# Mutational analysis of a minibinder against GDP-mannose 4,6-dehydratase

The target is GDP-mannose 4,6-dehydratase.

Target sequence: MFQDVLELGNLNAERDWGFAGDYVRAMWQMLQQEQPDDYVIATGEKHTVREFTTLAFAHVDIHIQWVGEGLNEVGVDSSTGIVRVRVEPRYFRPAEVDLLVGDSSKARAQFNWEPSCSFQQLVQMMMDADLQSVSSER

Starting binder sequence: SSFKRYKKKAANYPFPAGSLKDFLKFLKENIKTYEELVEFMAELSGKSEKEVKAALKKYQKKNGVNLKKMTAKQKLDAMREIFKNQ

All structures and binding outcomes here come from computational prediction, not measurement.

## 1. Binder positions 8 and 18

Against the starting binder, arginine in place of Lys8 and leucine in place of Gly18 are predicted to give a better binder. The loop glycine only grazes the target, whereas leucine lies against a hydrophobic patch of target Tyr23, Ala26, Met27, Met30 and Ile41. It also takes over from binder Ala17 a backbone hydrogen bond to target Tyr39. In helix 1, position 8 shifts from target Met125 to Ala129. Covering the patch plausibly explains the gain, although neither mutation is tested alone. This design becomes the incumbent, the best so far.

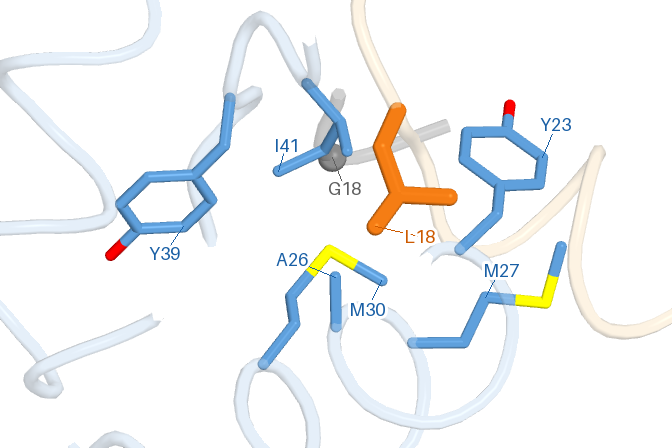
Leucine (orange) in place of Gly18 (gray), with the old binder laid onto the new pose, near target Tyr23, Met27, Met30 and Ile41 (blue). These views use one predicted model apiece and draw its polar contacts as dashes; the description keeps to bonds found in a majority of the models.

## 2. Binder positions 6 and 41

With phenylalanine in place of Tyr6 and alanine in place of Met41, binding is expected to decrease relative to the incumbent. Tyr6 in helix 1 rests on target Ala20 and Val24, and Met41 in helix 3 on target Trp28. The mutations remove a hydroxyl and most of a nonpolar side chain. The variant cannot be placed reliably on the target, and either loss could be responsible. Neither mutation is kept.

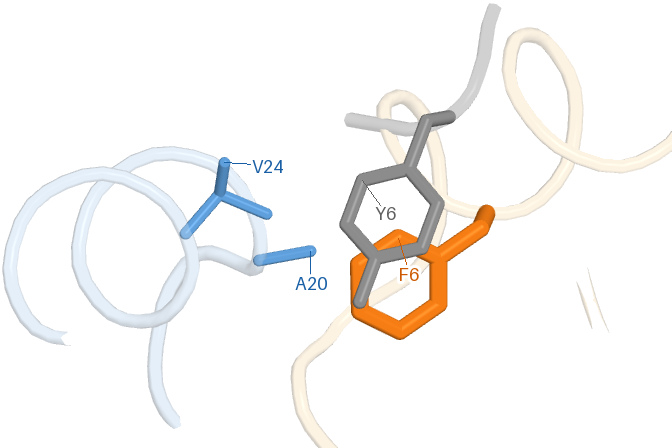
Phenylalanine in place of binder Tyr6, with target Ala20 and Val24.

## 3. Binder position 6

Serine in place of Tyr6 likely disfavors complex formation. Serine retains a hydroxyl but lacks the ring that covers target Ala20 and Val24, and no dependable binding mode emerges. A small polar group appears to be a poor substitute on this nonpolar surface, and Tyr6 stays.

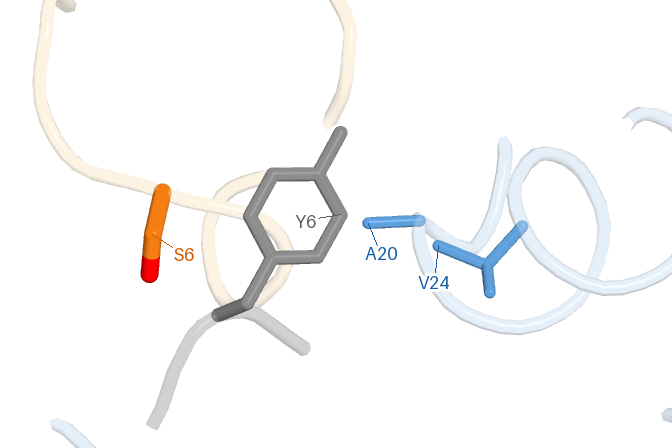
Serine in place of binder Tyr6, with target Ala20 and Val24.

## 4. Binder position 44

Carrying isoleucine in place of Leu44, the binder is predicted to be impaired relative to the incumbent. Leu44 in helix 3 contacts target Trp28. Isoleucine is the same size but branches next to the backbone, which may suit the helix or the neighboring indole less well. The modelled complex is too uncertain to confirm this, and the mutation is dropped.

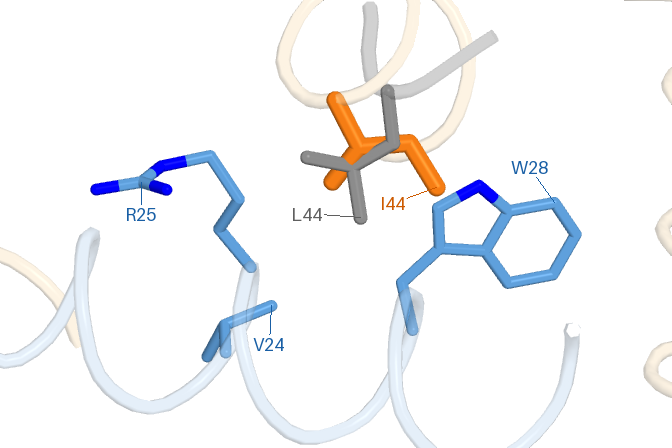
Isoleucine in place of binder Leu44, with target Val24, Arg25 and Trp28.

## 5. Binder positions 7 and 26

If the binder acquires valine in place of Lys7 and methionine in place of Phe26, the complex is predicted to be less stable. Lys7 in helix 1 only brushes target Phe19, Ala20 and Gly21, while Phe26 in helix 2 sits against target Val24 and Met27. The new contacts cannot be assigned reliably. Loss of the aromatic ring or valine's low helix propensity could each contribute, and the incumbent stands.

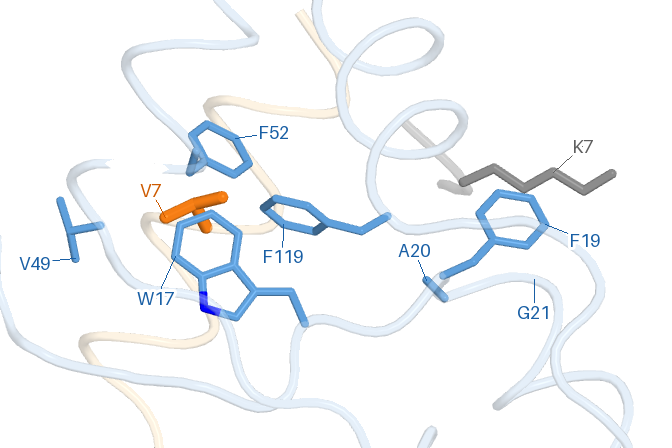
Valine in place of binder Lys7, laid onto the earlier design's pose, near target Phe19, Ala20 and Gly21.

## 6. Binder position 44

Glutamine in place of Leu44 is expected to improve binding greatly. Like leucine, it lies against target Trp28. Elsewhere, binder Ala17 gains target Asp38, Tyr39 and Val40, while binder Tyr6 loses target Ala20 and binder Leu18 loses target Ala26 and Met27. A flexible side chain with a polar tip may suit this site better than leucine or isoleucine, but the contacts do not explain the size of the gain. This design becomes the incumbent.

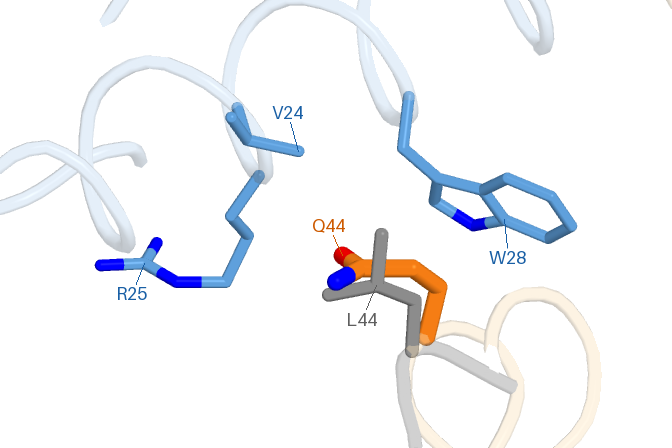
Glutamine in place of binder Leu44, with target Val24, Arg25 and Trp28.

## 7. Binder position 17

Against the incumbent, tryptophan in place of Ala17 is predicted to give a poorer binder. This loop position keeps target Asp38 and Val40 but loses Tyr39. Binder Pro16 gains a backbone hydrogen bond to target Ile41, and contact with target Met27 passes from binder Phe26 to Leu18. The bulky indole seems to shift a loop that alanine lets sit well, and Ala17 is retained.

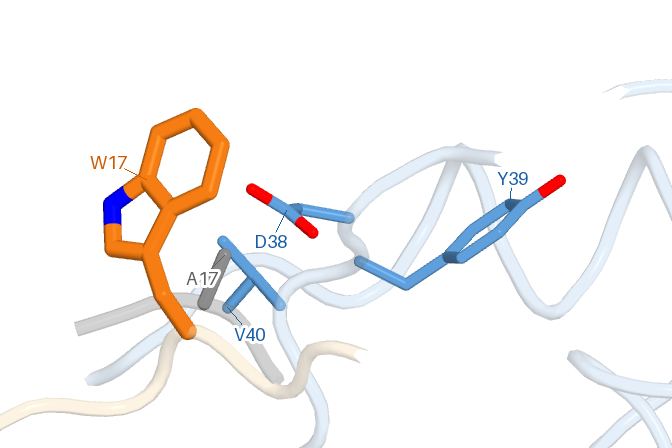
Tryptophan in place of binder Ala17, with target Asp38, Tyr39 and Val40.

## 8. Binder positions 9, 14 and 44

With phenylalanine in place of Lys9, isoleucine in place of Pro14 and tyrosine in place of Gln44, binding is expected to decrease. In the binder's loops, Phe9 turns a glancing contact with target Ala20 into packing and a backbone hydrogen bond, and Ile14 just reaches target Leu100. Tyr44 keeps target Trp28, adds a hydrogen bond to it and extends to Val24 and Arg25. These added contacts do not explain the decline, and all three mutations are discarded.

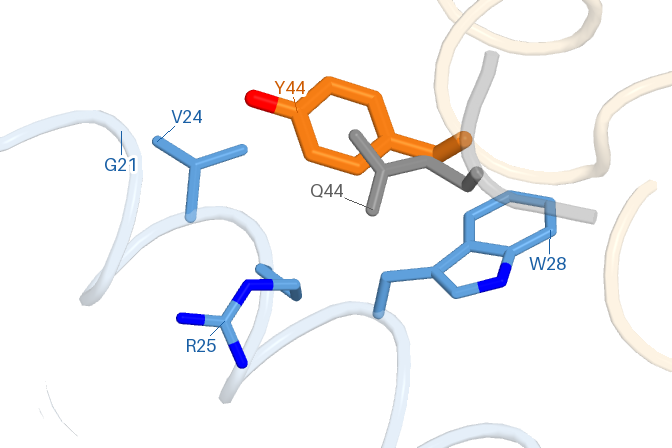
Tyrosine in place of binder Gln44, with target Gly21, Val24, Arg25 and Trp28.

## 9. Binder positions 13 and 83

Isoleucine in place of Tyr13, together with tyrosine in place of Phe83, likely leaves complex formation about the same. In strand 1, Ile13 gives up the packing and backbone hydrogen bond with target Asp16, keeps target Tyr23 and adds target Gly18 and Ala42. Either ring at position 83, in helix 5, meets target Trp28. Gains and losses may cancel, and the incumbent stays.

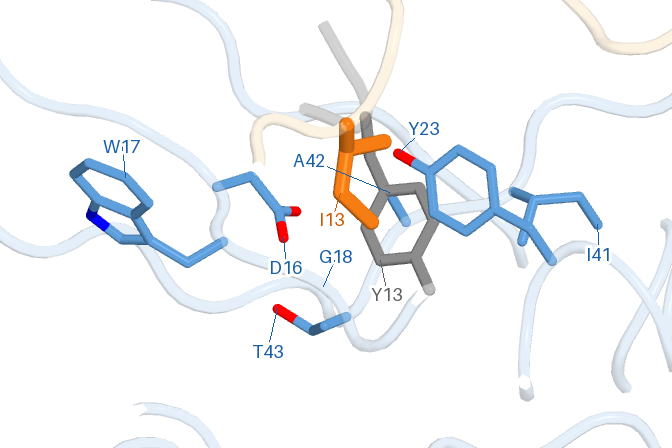
Isoleucine in place of binder Tyr13, near target Asp16, Gly18, Tyr23 and Ala42.

## 10. Binder positions 10, 11 and 23

Carrying arginine in place of Ala10, isoleucine in place of Ala11 and isoleucine in place of Phe23, the binder is improved in predicted binding. In strand 1, Arg10 reaches beyond target Met126 to Trp17 and Phe52, aromatic residues that can suit its long chain and flat cationic tip. Ile11 keeps the backbone hydrogen bond to target Gly18 and now lies against that residue as well as target Ala20 and Tyr23.

In helix 2, Ile23 retains target Met27 and Leu31 and exchanges Trp28 for Met30. Target Trp28 also loses binder Phe40 and gains binder Ser45. Fuller packing along the strand may underlie the improvement, but no mutation is isolated. All three enter the incumbent.

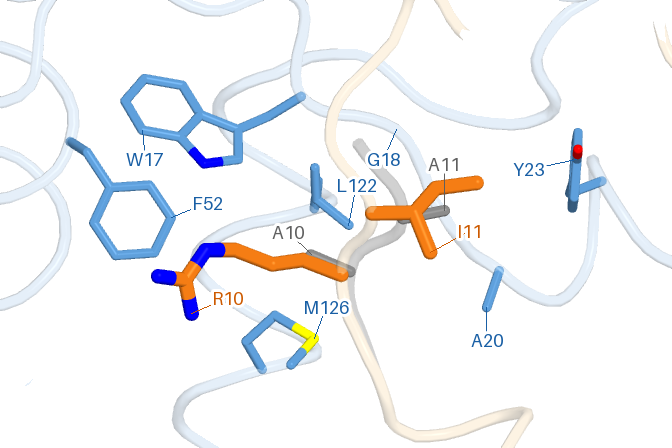
Isoleucine in place of binder Ala11 and arginine in place of Ala10, near target Trp17, Gly18, Tyr23, Phe52 and Met126.

## 11. Binder positions 24 and 70

If the binder acquires glutamate in place of Leu24 and leucine in place of Met70, the complex is predicted to be about as stable as before. Neither position, in helix 2 and a loop respectively, holds a consistent target contact before or after, which probably explains the tolerance. Binder Tyr6 loses target Ala20 at no evident cost. The mutations are not carried forward.

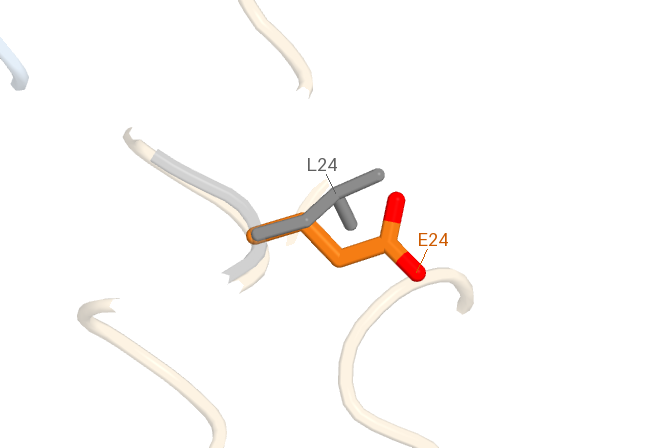
Glutamate in place of binder Leu24, with no target residue close enough to draw.

## 12. Binder positions 43 and 84

Aspartate in place of Glu43 and arginine in place of Lys84 are expected to leave binding essentially as is. Both preserve charge. Position 43 in helix 3 still has no lasting target contact, and the loop residue Arg84 only skims target Gln32. Binder Lys7 gains a backbone hydrogen bond to target Gly21 while binder Met79 loses its bond to target Gln32, possibly an even trade. The incumbent is unchanged.

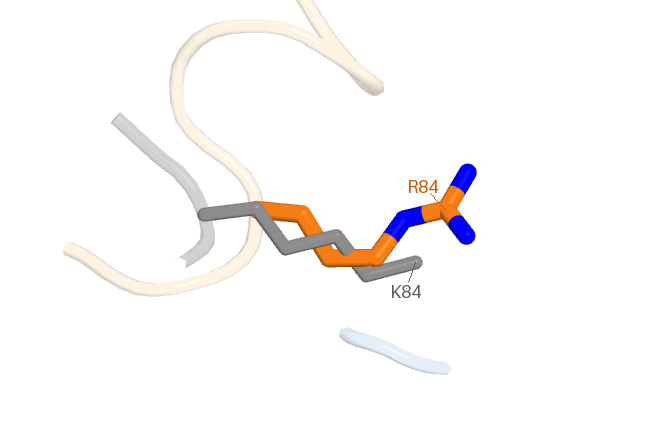
Arginine in place of binder Lys84, with no target residue close enough to draw.

## 13. Binder positions 13 and 19

Against the incumbent, phenylalanine in place of Tyr13 and tyrosine in place of Ser19 are predicted to give a poorer binder. Tyr13 has a backbone hydrogen bond to target Asp16 and also contacts target Gly18, Tyr23 and Ile41 through Thr43. Phe13 holds none of these, and binder Arg10 loses target Trp17 and Phe52. In the loop, Tyr19 firms up a marginal contact with target Asp38.

Strand 1 appears to loosen. The missing hydroxyl is not a sufficient explanation, since isoleucine is tolerated in design 9, and Tyr19 may contribute. Neither mutation is kept.

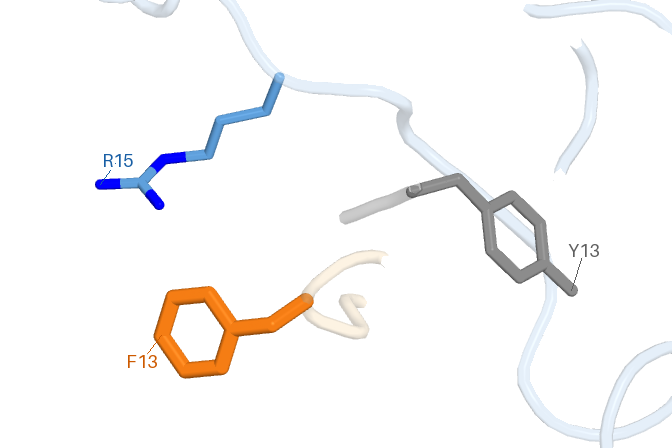
Phenylalanine in place of Tyr13, with the old binder laid onto the new pose, near target Arg15.

## 14. Binder positions 23, 45 and 83

With arginine in place of Ile23, alanine in place of Ser45 and glutamate in place of Phe83, binding is expected to fall sharply. Ile23 contacts target Met27, Met30 and Leu31, while Ser45 in helix 3 and Phe83 both meet target Trp28. The variant yields no credible bound arrangement. Placing two charges against a hydrophobic helix face is a likely cause, though the individual effects are unresolved. The incumbent stands.

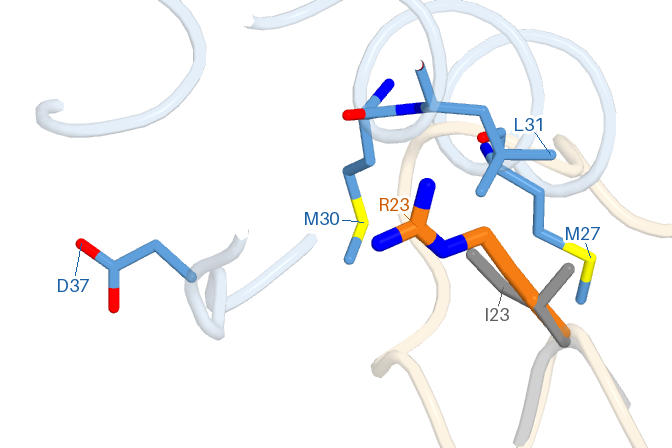
Arginine in place of binder Ile23, laid onto the earlier design's pose, with target Met27, Met30, Leu31 and Asp37.

## 15. Binder positions 18 and 44

Glycine in place of both Leu18 and Gln44 likely disfavors complex formation. Binder Gly18 keeps the backbone hydrogen bond to target Tyr39 but loses target Tyr23, Met27, Met30 and Ile41. Gly44 scarcely reaches target Trp28 and may also destabilize helix 3. The result suggests that side-chain packing matters at one or both sites, and both mutations are dropped.

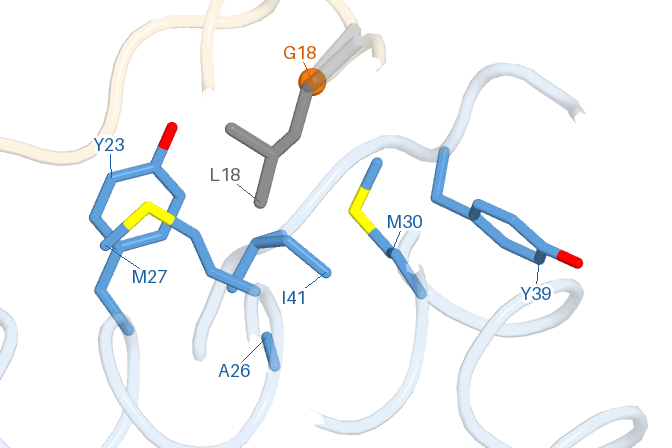
Glycine in place of binder Leu18, near target Tyr23, Met27, Met30, Tyr39 and Ile41.

## 16. Binder positions 8, 23 and 76

Carrying lysine in place of Arg8, arginine in place of Ile23 and phenylalanine in place of Leu76, the binder is severely impaired in predicted binding. Arg8 only lightly touches target Met126, Ala129 and Ser133, whereas Ile23 and the helix 5 residue Leu76 both rest on target Leu31. The variant's placement is unreliable. Arg23 is shared with design 14, which points to a charge on this nonpolar patch, although crowding by Phe76 cannot be excluded. None of the mutations is kept.

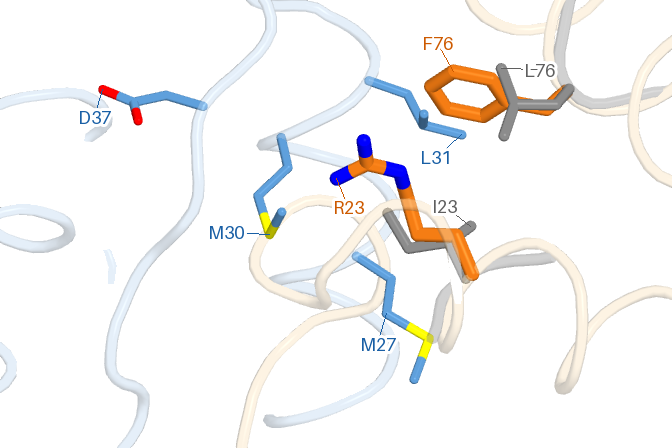
Arginine in place of binder Ile23 and phenylalanine in place of Leu76, laid onto the earlier design's pose, near target Met27, Met30 and Leu31.

## Final design and target preferences

Design 10 is the best overall and is predicted to bind far better than the starting binder, with a confidently modelled interface. It carries Arg8, Arg10, Ile11, Leu18, Ile23 and Gln44.

Final binder sequence: SSFKRYKRKRINYPFPALSLKDILKFLKENIKTYEELVEFMAEQSGKSEKEVKAALKKYQKKNGVNLKKMTAKQKLDAMREIFKNQ

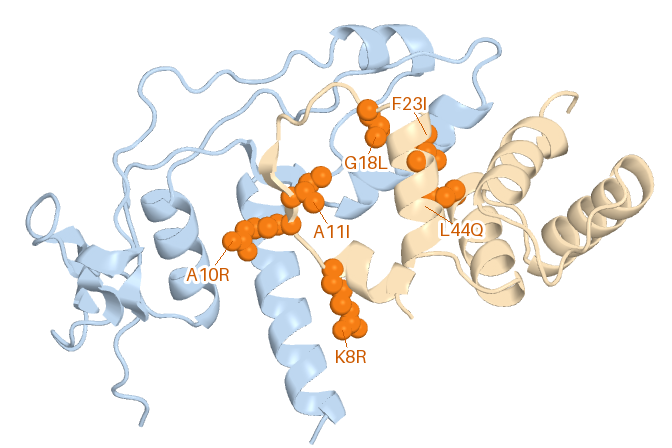
The final complex, with the target pale blue, the binder pale orange and side chains that differ from the start as orange spheres.

The predictions favor nonpolar coverage of the target helix from Tyr23 to Leu31. The binder supplies aliphatic side chains at positions 18, 23 and 76 and aromatic rings at 6, 26, 40 and 83. Target Trp28 is surrounded by binder Met41, Gln44, Ser45, Met79 and Phe83, and glutamine at 44 is the only gain traced to a single mutation.

They also favor backbone hydrogen bonds from binder positions 9, 11, 13 and 18 to target Ala20, Gly18, Asp16 and Tyr39, respectively. These are accompanied by substantial side chains along the binder's strand (Arg10, Ile11 and Tyr13) and a small one at 17.

Single mutations argue against serine at binder position 6, tryptophan at 17 and isoleucine at 44. Combined mutations argue against stripping positions 18 and 44 to glycine, and the largest predicted losses accompany charged residues facing the hydrophobic helix, above all arginine at binder position 23.